Engineer: This site asks a binder to cover exposed aromatic and aliphatic side chains on a set of strands while accommodating the charged residues around them. The target is the chloroplast small ribosomal subunit protein uS9c from Ochrophyta, and the binder is a helical minibinder of 63 residues.

Target sequence: MNNKNQTNSDVYGIGRKKEATAIVYLVPFSEVTSQVNCEVNGQKADSYFQQNFTYLNQITLPLKKVKLEKKYKIIANVKGGGLTGQADSIRLAIARALCKIDKVNFRPILKFEGFLKRDARIKERRKYGLKKARKASQYSKR

Starting binder: SEKEAYVMRILEEGLELVAIMARQSLKRAKEEGSEEDYRKALRMIGEAYDEFMGIVEEDAADQ

The two are predicted to dock like this:
Amino acid sequence: MNNKNQTNSDVYGIGRKKEATAIVYLVPFSEVTSQVNCEVNGQKADSYFQQNFTYLNQITLPLKKVKLEKKYKIIANVKGGGLTGQADSIRLAIARALCKIDKVNFRPILKFEGFLKRDARIKERRKYGLKKARKASQYSKR
Amino acid sequence: SEKEAYVMRILEEGLELVAIMARQSLKRAKEEGSEEDYRKALRMIGEAYDEFMGIVEEDAADQ
């Protein structure tokens, strides 16, 4: 068995979208399956979202964009908000978990697609960083 | 205040989610059957708590 010891760990992510909060596990899968395996609150995701496959597609997009959709099982637990907010929270949580797996390759893709948006509200940090003489003149909004 | 109510709601939801995570982690540790698996589960729960608290602080600051 190829135990390089860098892919043996489960990965989790946490996402919040307005009124909803989600914690997601990504559990490694063998490559034999080609189907998305996603559970939400102990149920199959399609049952949880009442056969509204738009939510399932939305949740699995981050994995699809980094070409890992059939390598990980998704186990999500979510509270608060409505189904749309919960799906958004799960998607954000998955994106955050993926960044823990391979930040260098995955974060640019996930950021471009907008799957990491909630973290961006910290960018409203017009506290000081750019006001110092020469420091931090990298603010692009000049 | 609305900010305080918002934070309390997030904390309550987080407590519920951490409880669920703890139960799931216990179930998985029992399936593996080793002391190391139980210790790993507890460490993971603590790390998730720290990450969640960081998210809460960010959300509250941007209210």

Analyst: The structures and binding outcomes here are all predictions, with no measurements behind them. Each variant is compared with the parent sequence, meaning the best binder up to that point.

Engineer: Binder D59, in the second helix, forms a salt bridge with target R16. What does D59E do?

Analyst: Predicted affinity increases greatly, and this variant becomes the parent sequence. E59 keeps the bridge and also rests against R16, probably because its extra methylene gives more reach. The binder shifts, bringing its Q24 against target Y25 and its R28 against target V27. Meanwhile, binder E13 loses its bridge to R16, and binder M21 leaves Y25.

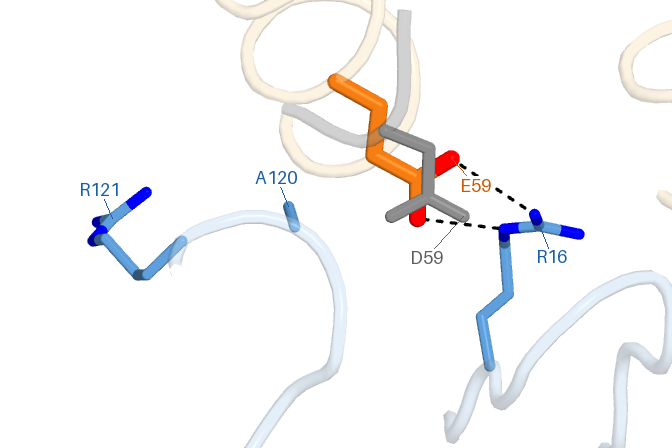
D59E near target R16, A120 and R121, with the old side chain gray, the new one orange and target residues blue. Dashes in these pictures mark polar contacts in a single prediction; the text follows the consensus of the predictions, so the two can differ.

Engineer: Binder Q24 touches target Y25 and hydrogen-bonds to N77, binder E58 pairs with target R118, and the terminal Q63 grazes target K123. What about Q24R, E58F and Q63M together?

Analyst: The predicted effect is negative. In a shifted pose, R24 lies against target I75, while F58 and M63 find no lasting partner and binder R28 leaves target V27. Losing a hydrogen bond and a salt bridge could explain it, though no single change can be blamed.

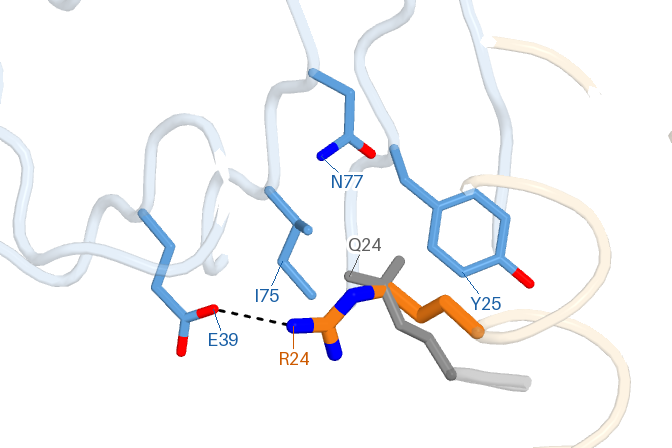
Q24R with target Y25, I75 and N77.

Engineer: R28, on the binder's first helix, bridges to target D10 and lies against Y25 and V27. How does R28D fare?

Analyst: It is expected to be a weaker binder. D28 only brushes Y25, and as the pose moves, binder Q24 loses that ring. Aspartate is probably too short to cover this patch, and it offers a negative charge to the already negative D10.

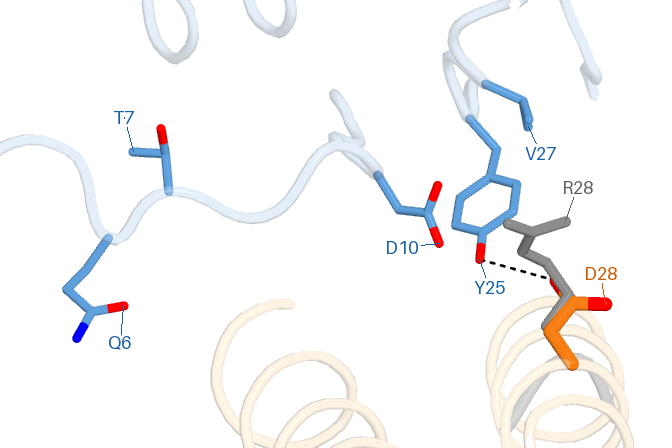
R28D with target D10, Y25 and V27.

Engineer: In the second helix, binder M44 sits against target Y12 and Y25. What happens with M44F?

Analyst: The modelled interface deteriorates. F44 makes only glancing contact with both tyrosines, and the binder repositions. Its M21 trades target Y12 for V24 and Y25, while its Q24 and R28 lose target Y25 and V27, respectively. A rigid ring seems to fit here less well than flexible methionine.

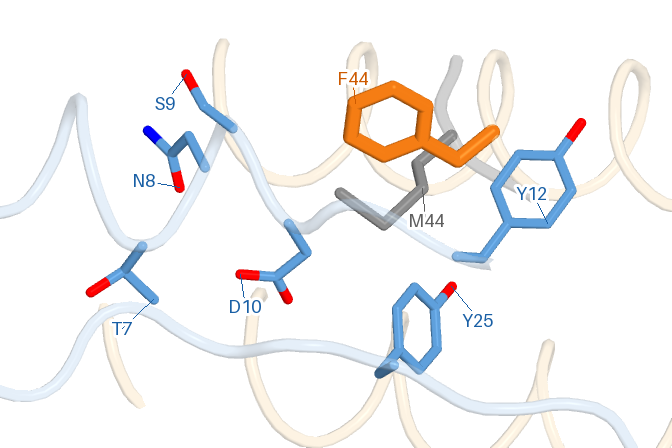
M44F with target D10, Y12 and Y25.

Engineer: Binder E36 has no stable target partner. Binder E51 hydrogen-bonds to target Y12, contacts Y12 and I14, and forms a salt bridge with K100. What do E36K and E51L do?

Analyst: This variant is far less likely to bind, by the model. It has no reliable placement, so new contacts cannot be read. Leucine can supply neither of E51's polar interactions, which is a plausible cause, although the charge reversal at 36 may contribute.

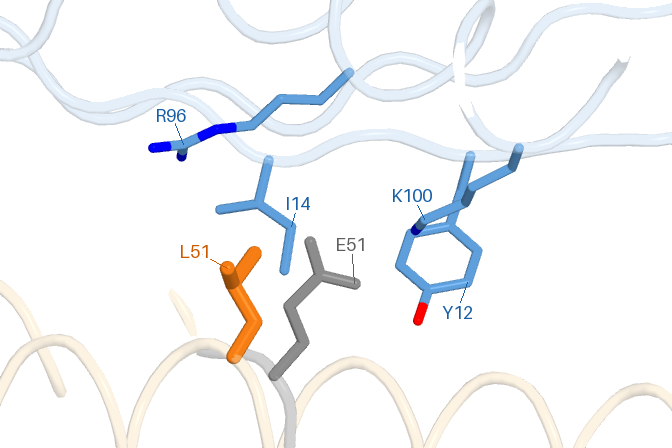
E51L laid onto the parent sequence's pose, with target Y12, I14, R96 and K100.

Engineer: What about E58D, which shortens the binder acid paired with target R118?

Analyst: Predicted affinity is about the same, so the parent sequence keeps E58. The pose adjusts, and D58 contacts target R126 instead. The R118 bridge appears dispensable, at least when an acid remains here.

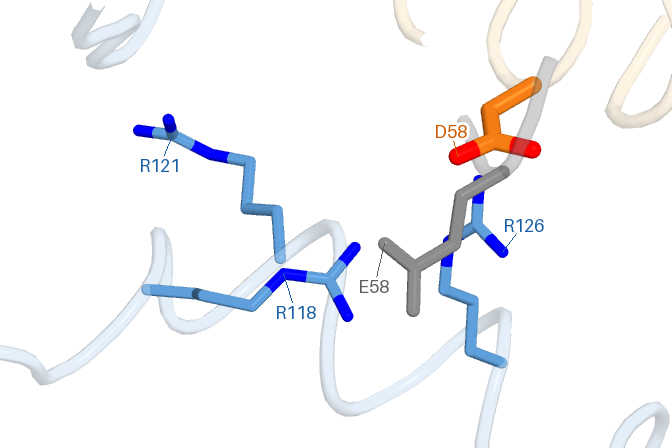
E58D with target R118, R121 and R126.

Engineer: Binder V18, in the first helix, rests on target I23. How does V18S compare?

Analyst: Predicted affinity decreases sharply. The binder shifts, and S18 scarcely reaches I23. A small polar side chain is probably a poor replacement for valine beside this hydrophobic strand residue.

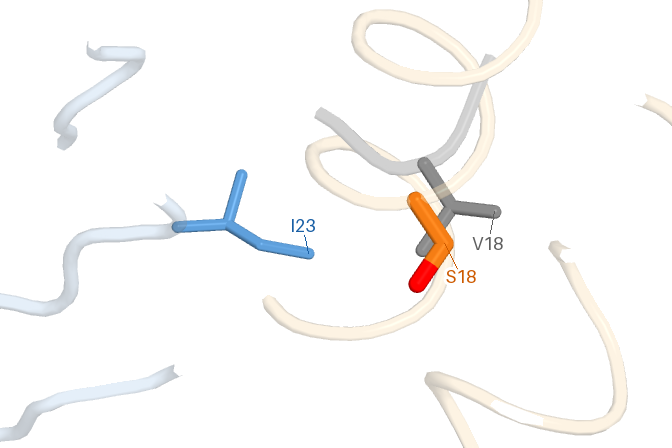
V18S beside target I23.

Engineer: Suppose Q24S is combined with E51L. Binder Q24 meets target Y25 and N77, and binder E51 meets target Y12, I14 and K100.

Analyst: The predicted effect is strongly negative, and no dependable bound arrangement emerges. Both variants containing E51L behave this way, which points toward the glutamate's hydrogen bond and salt bridge. Each carries another change, however, so that remains an inference.

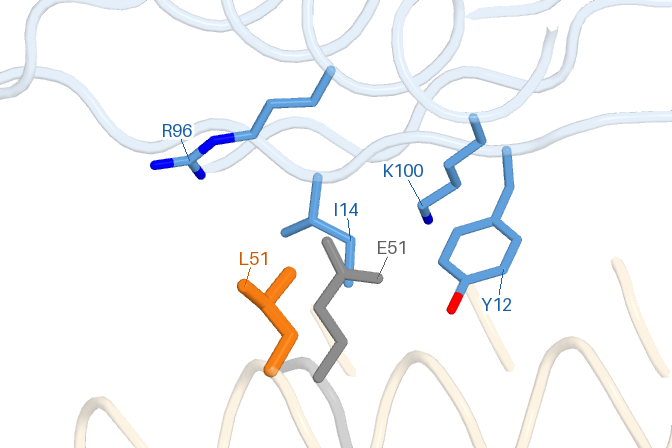
E51L from this variant overlaid on the parent sequence's pose, with target Y12, I14, R96 and K100.

Engineer: Binder M21 contacts target Y12 and I23, while F52 on the other helix contacts target I14. What comes of M21F with F52H?

Analyst: The modelled interface improves, and both changes are carried forward. In an adjusted pose, F21 spans target Y12, I23 and Y25. H52 only skims I14, and binder E59 lies less closely against target R16 but keeps its salt bridge. Broader coverage of the hydrophobic patch by F21 may outweigh those losses, though neither change is tested alone.

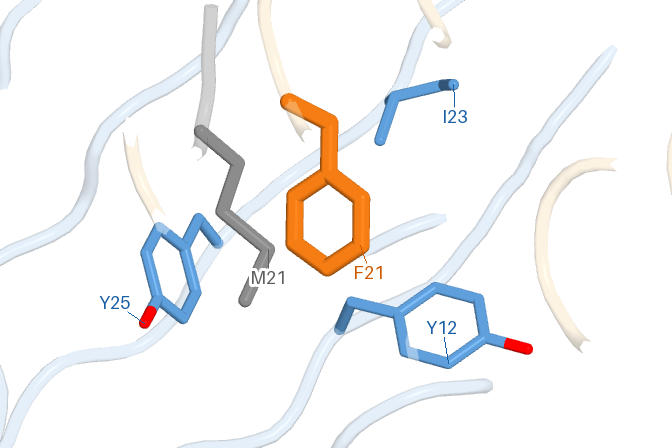
M21F with target Y12, I23 and Y25.

Engineer: K40, in the binder's second helix, has no persistent target contact in this parent sequence. What does K40H do?

Analyst: By the model, binding becomes much less likely, and the binder cannot be placed with confidence. The parent sequence's contacts do not explain this. Lysine's charge or its greater tendency to form a helix might matter.

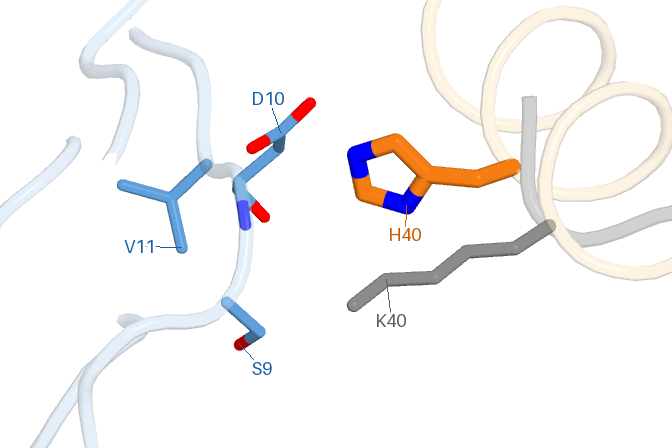
K40H laid onto the parent sequence's pose, near target S9, D10 and V11.

Engineer: Binder M44 now touches target D10 as well as Y12 and Y25. And M44G?

Analyst: That is expected to be a much weaker binder. Only a faint contact with Y12 remains. Glycine removes the side chain and may also loosen the helix. Since phenylalanine loses ground here too, the position seems to need both nonpolar bulk and an adaptable shape.

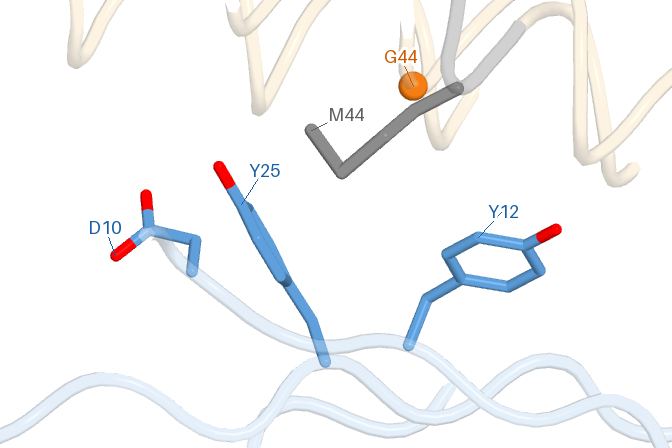
M44G with target D10, Y12 and Y25.

Engineer: Binder E13, in the first helix, lies against target K79. What is the effect of E13N?

Analyst: The predicted effect is neutral, and E13 stays. N13 still touches K79. Elsewhere, binder Y6 gains a hydrogen bond to the backbone of target K18, binder I10 meets target E19, and binder E59 settles against target R16, all without a net benefit. A negative charge at 13 appears unnecessary.

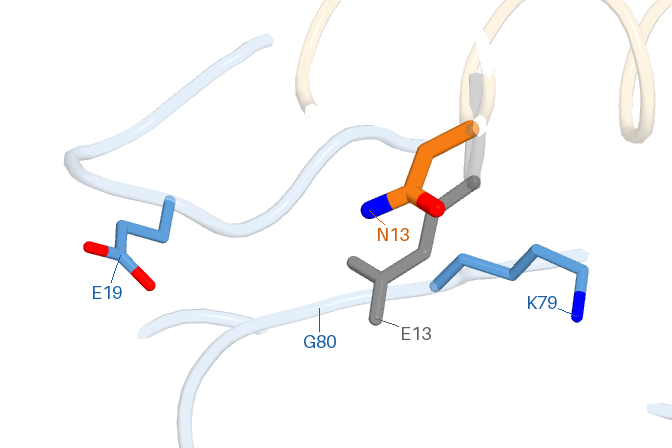
E13N with target E19, K79 and G80.

Engineer: Binder Y6 hydrogen-bonds to target R16, binder E59 bridges to the same arginine, and binder F21 covers target Y12, I23 and Y25. How do Y6W, F21V and E59D fare together?

Analyst: There is a large decrease in predicted affinity, with no trustworthy pose to inspect. Tryptophan lacks the tyrosine hydroxyl, valine offers less surface than phenylalanine, and E59D reverses an earlier favorable change. Any or all could contribute.

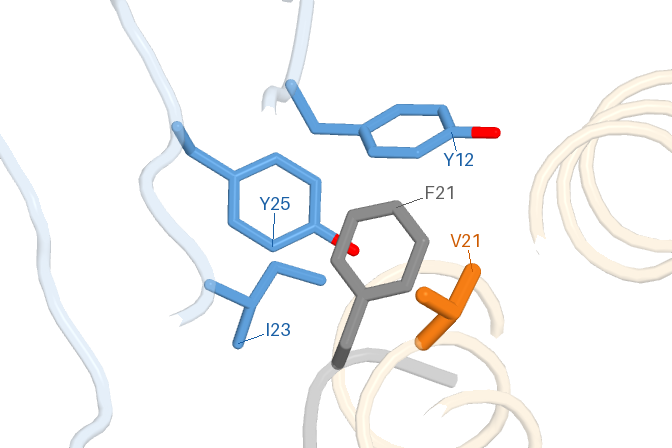
F21V with target Y12, I23 and Y25.

Engineer: Binder V18 makes only light contact with target I23 in the current parent sequence. What about V18Y?

Analyst: The modelled interface deteriorates severely. Y18 still only grazes I23, while binder Q24 loses target Y25 and binder E47 loses target Y12. The ring may disturb how the helices sit. Taken with serine, this suggests a preference for a compact hydrophobic residue.

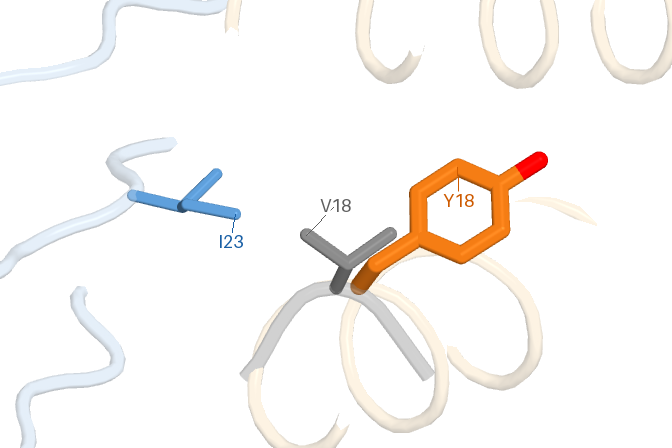
V18Y beside target I23.

Engineer: Binder Q24 leans on target Y25. Binder E47 and A48 both touch target Y12, with a backbone hydrogen bond between A48 and that tyrosine. What do Q24M, E47R and A48T do?

Analyst: A far weaker binder is expected, and its position on the target is unresolved. Branched threonine might crowd Y12, but the charge reversal at 47 and the loss of the amide at 24 are also candidates. Their effects cannot be separated.

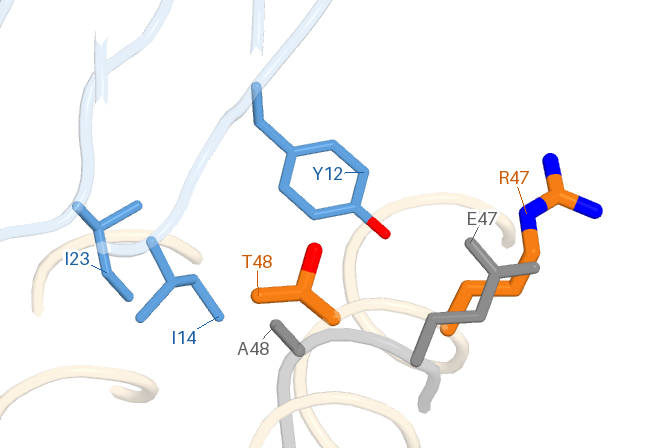
A48T and E47R with target Y12, I14 and I23.

Engineer: Binder E32, in the first helix, and E35 and D62, in the second, all lack steady target partners. What happens with E32L, E35K and D62A?

Analyst: Predicted affinity increases, and all three enter the parent sequence. L32 meets target N8, while K35 and A62 remain without lasting contacts. Binder D37 and K40 now hydrogen-bond to N8, with K40 also bonding to its backbone. Engaging this target loop may help, as may shedding negative charge against a basic target, but the credit belongs to the group.

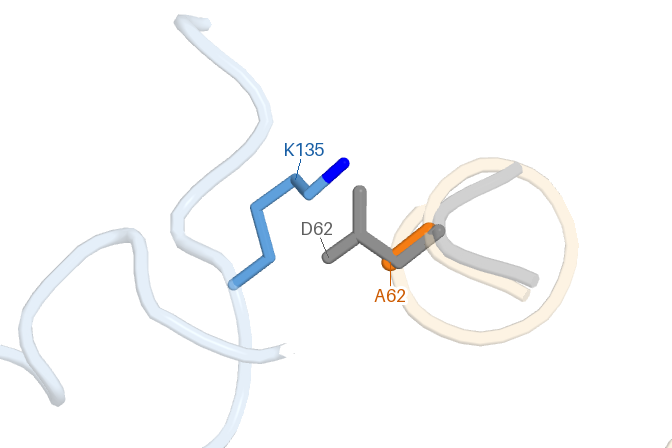
D62A near target K135, with the old binder laid onto the new pose.

Engineer: Binder L17, in the first helix, sits among target T21, I23, N77, V78 and K79. How does L17R compare?

Analyst: It is less likely to bind, by the model. R17 keeps those neighbors except T21. Binder E16 loses its contact and salt bridge with K79, and binder Y6 leaves target E19. Arginine probably fits this nonpolar seat less well, and its charge may repel K79.

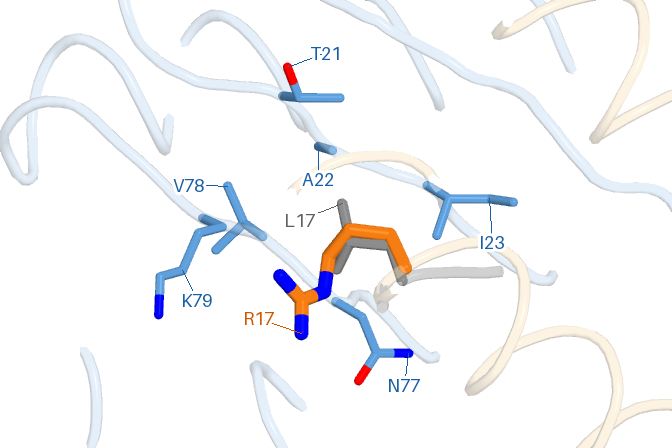
L17R with target T21, I23, N77, V78 and K79.

Engineer: Which sequence comes out best overall?

Analyst: The one carrying D59E, M21F, F52H, E32L, E35K and D62A. It is expected to be a much stronger binder than the starting sequence, and its interface is predicted with confidence.

Final binder: SEKEAYVMRILEEGLELVAIFARQSLKRAKELGSKEDYRKALRMIGEAYDEHMGIVEEEAAAQ

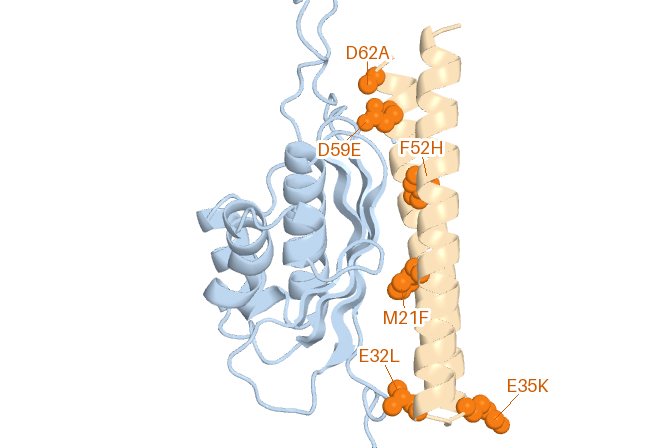
The whole final complex, with the target pale blue, the binder pale orange and side chains that differ from the start as orange spheres.

Engineer: So what does this target want from a binder?

Analyst: The predictions favor a closely fitted nonpolar center over target Y12, I23 and Y25. On the binder, that means leucine at 17, compact valine at 18 and flexible methionine at 44. The best design also has alanine at 48 and phenylalanine at 21, the latter favored in combination with H52.

Around that center, they favor polar side chains with enough reach: binder E59 for target R16, binder R28 for target D10 and, on less direct evidence, binder E51 for target Y12 and K100. Binder Q24 and E16 meet target N77 and K79, respectively, while binder L32, D37 and K40 engage the loop at target N8. Binder positions 13 and 58 tolerate the modest substitutions tried.

The changes to avoid, by the model, are arginine at 17, serine or a large ring at 18, an acid at 28, glycine or phenylalanine at 44, and a shorter acid at 59. The predictions also favor keeping lysine over histidine at 40, even in a pose where it shows no steady contact with the target.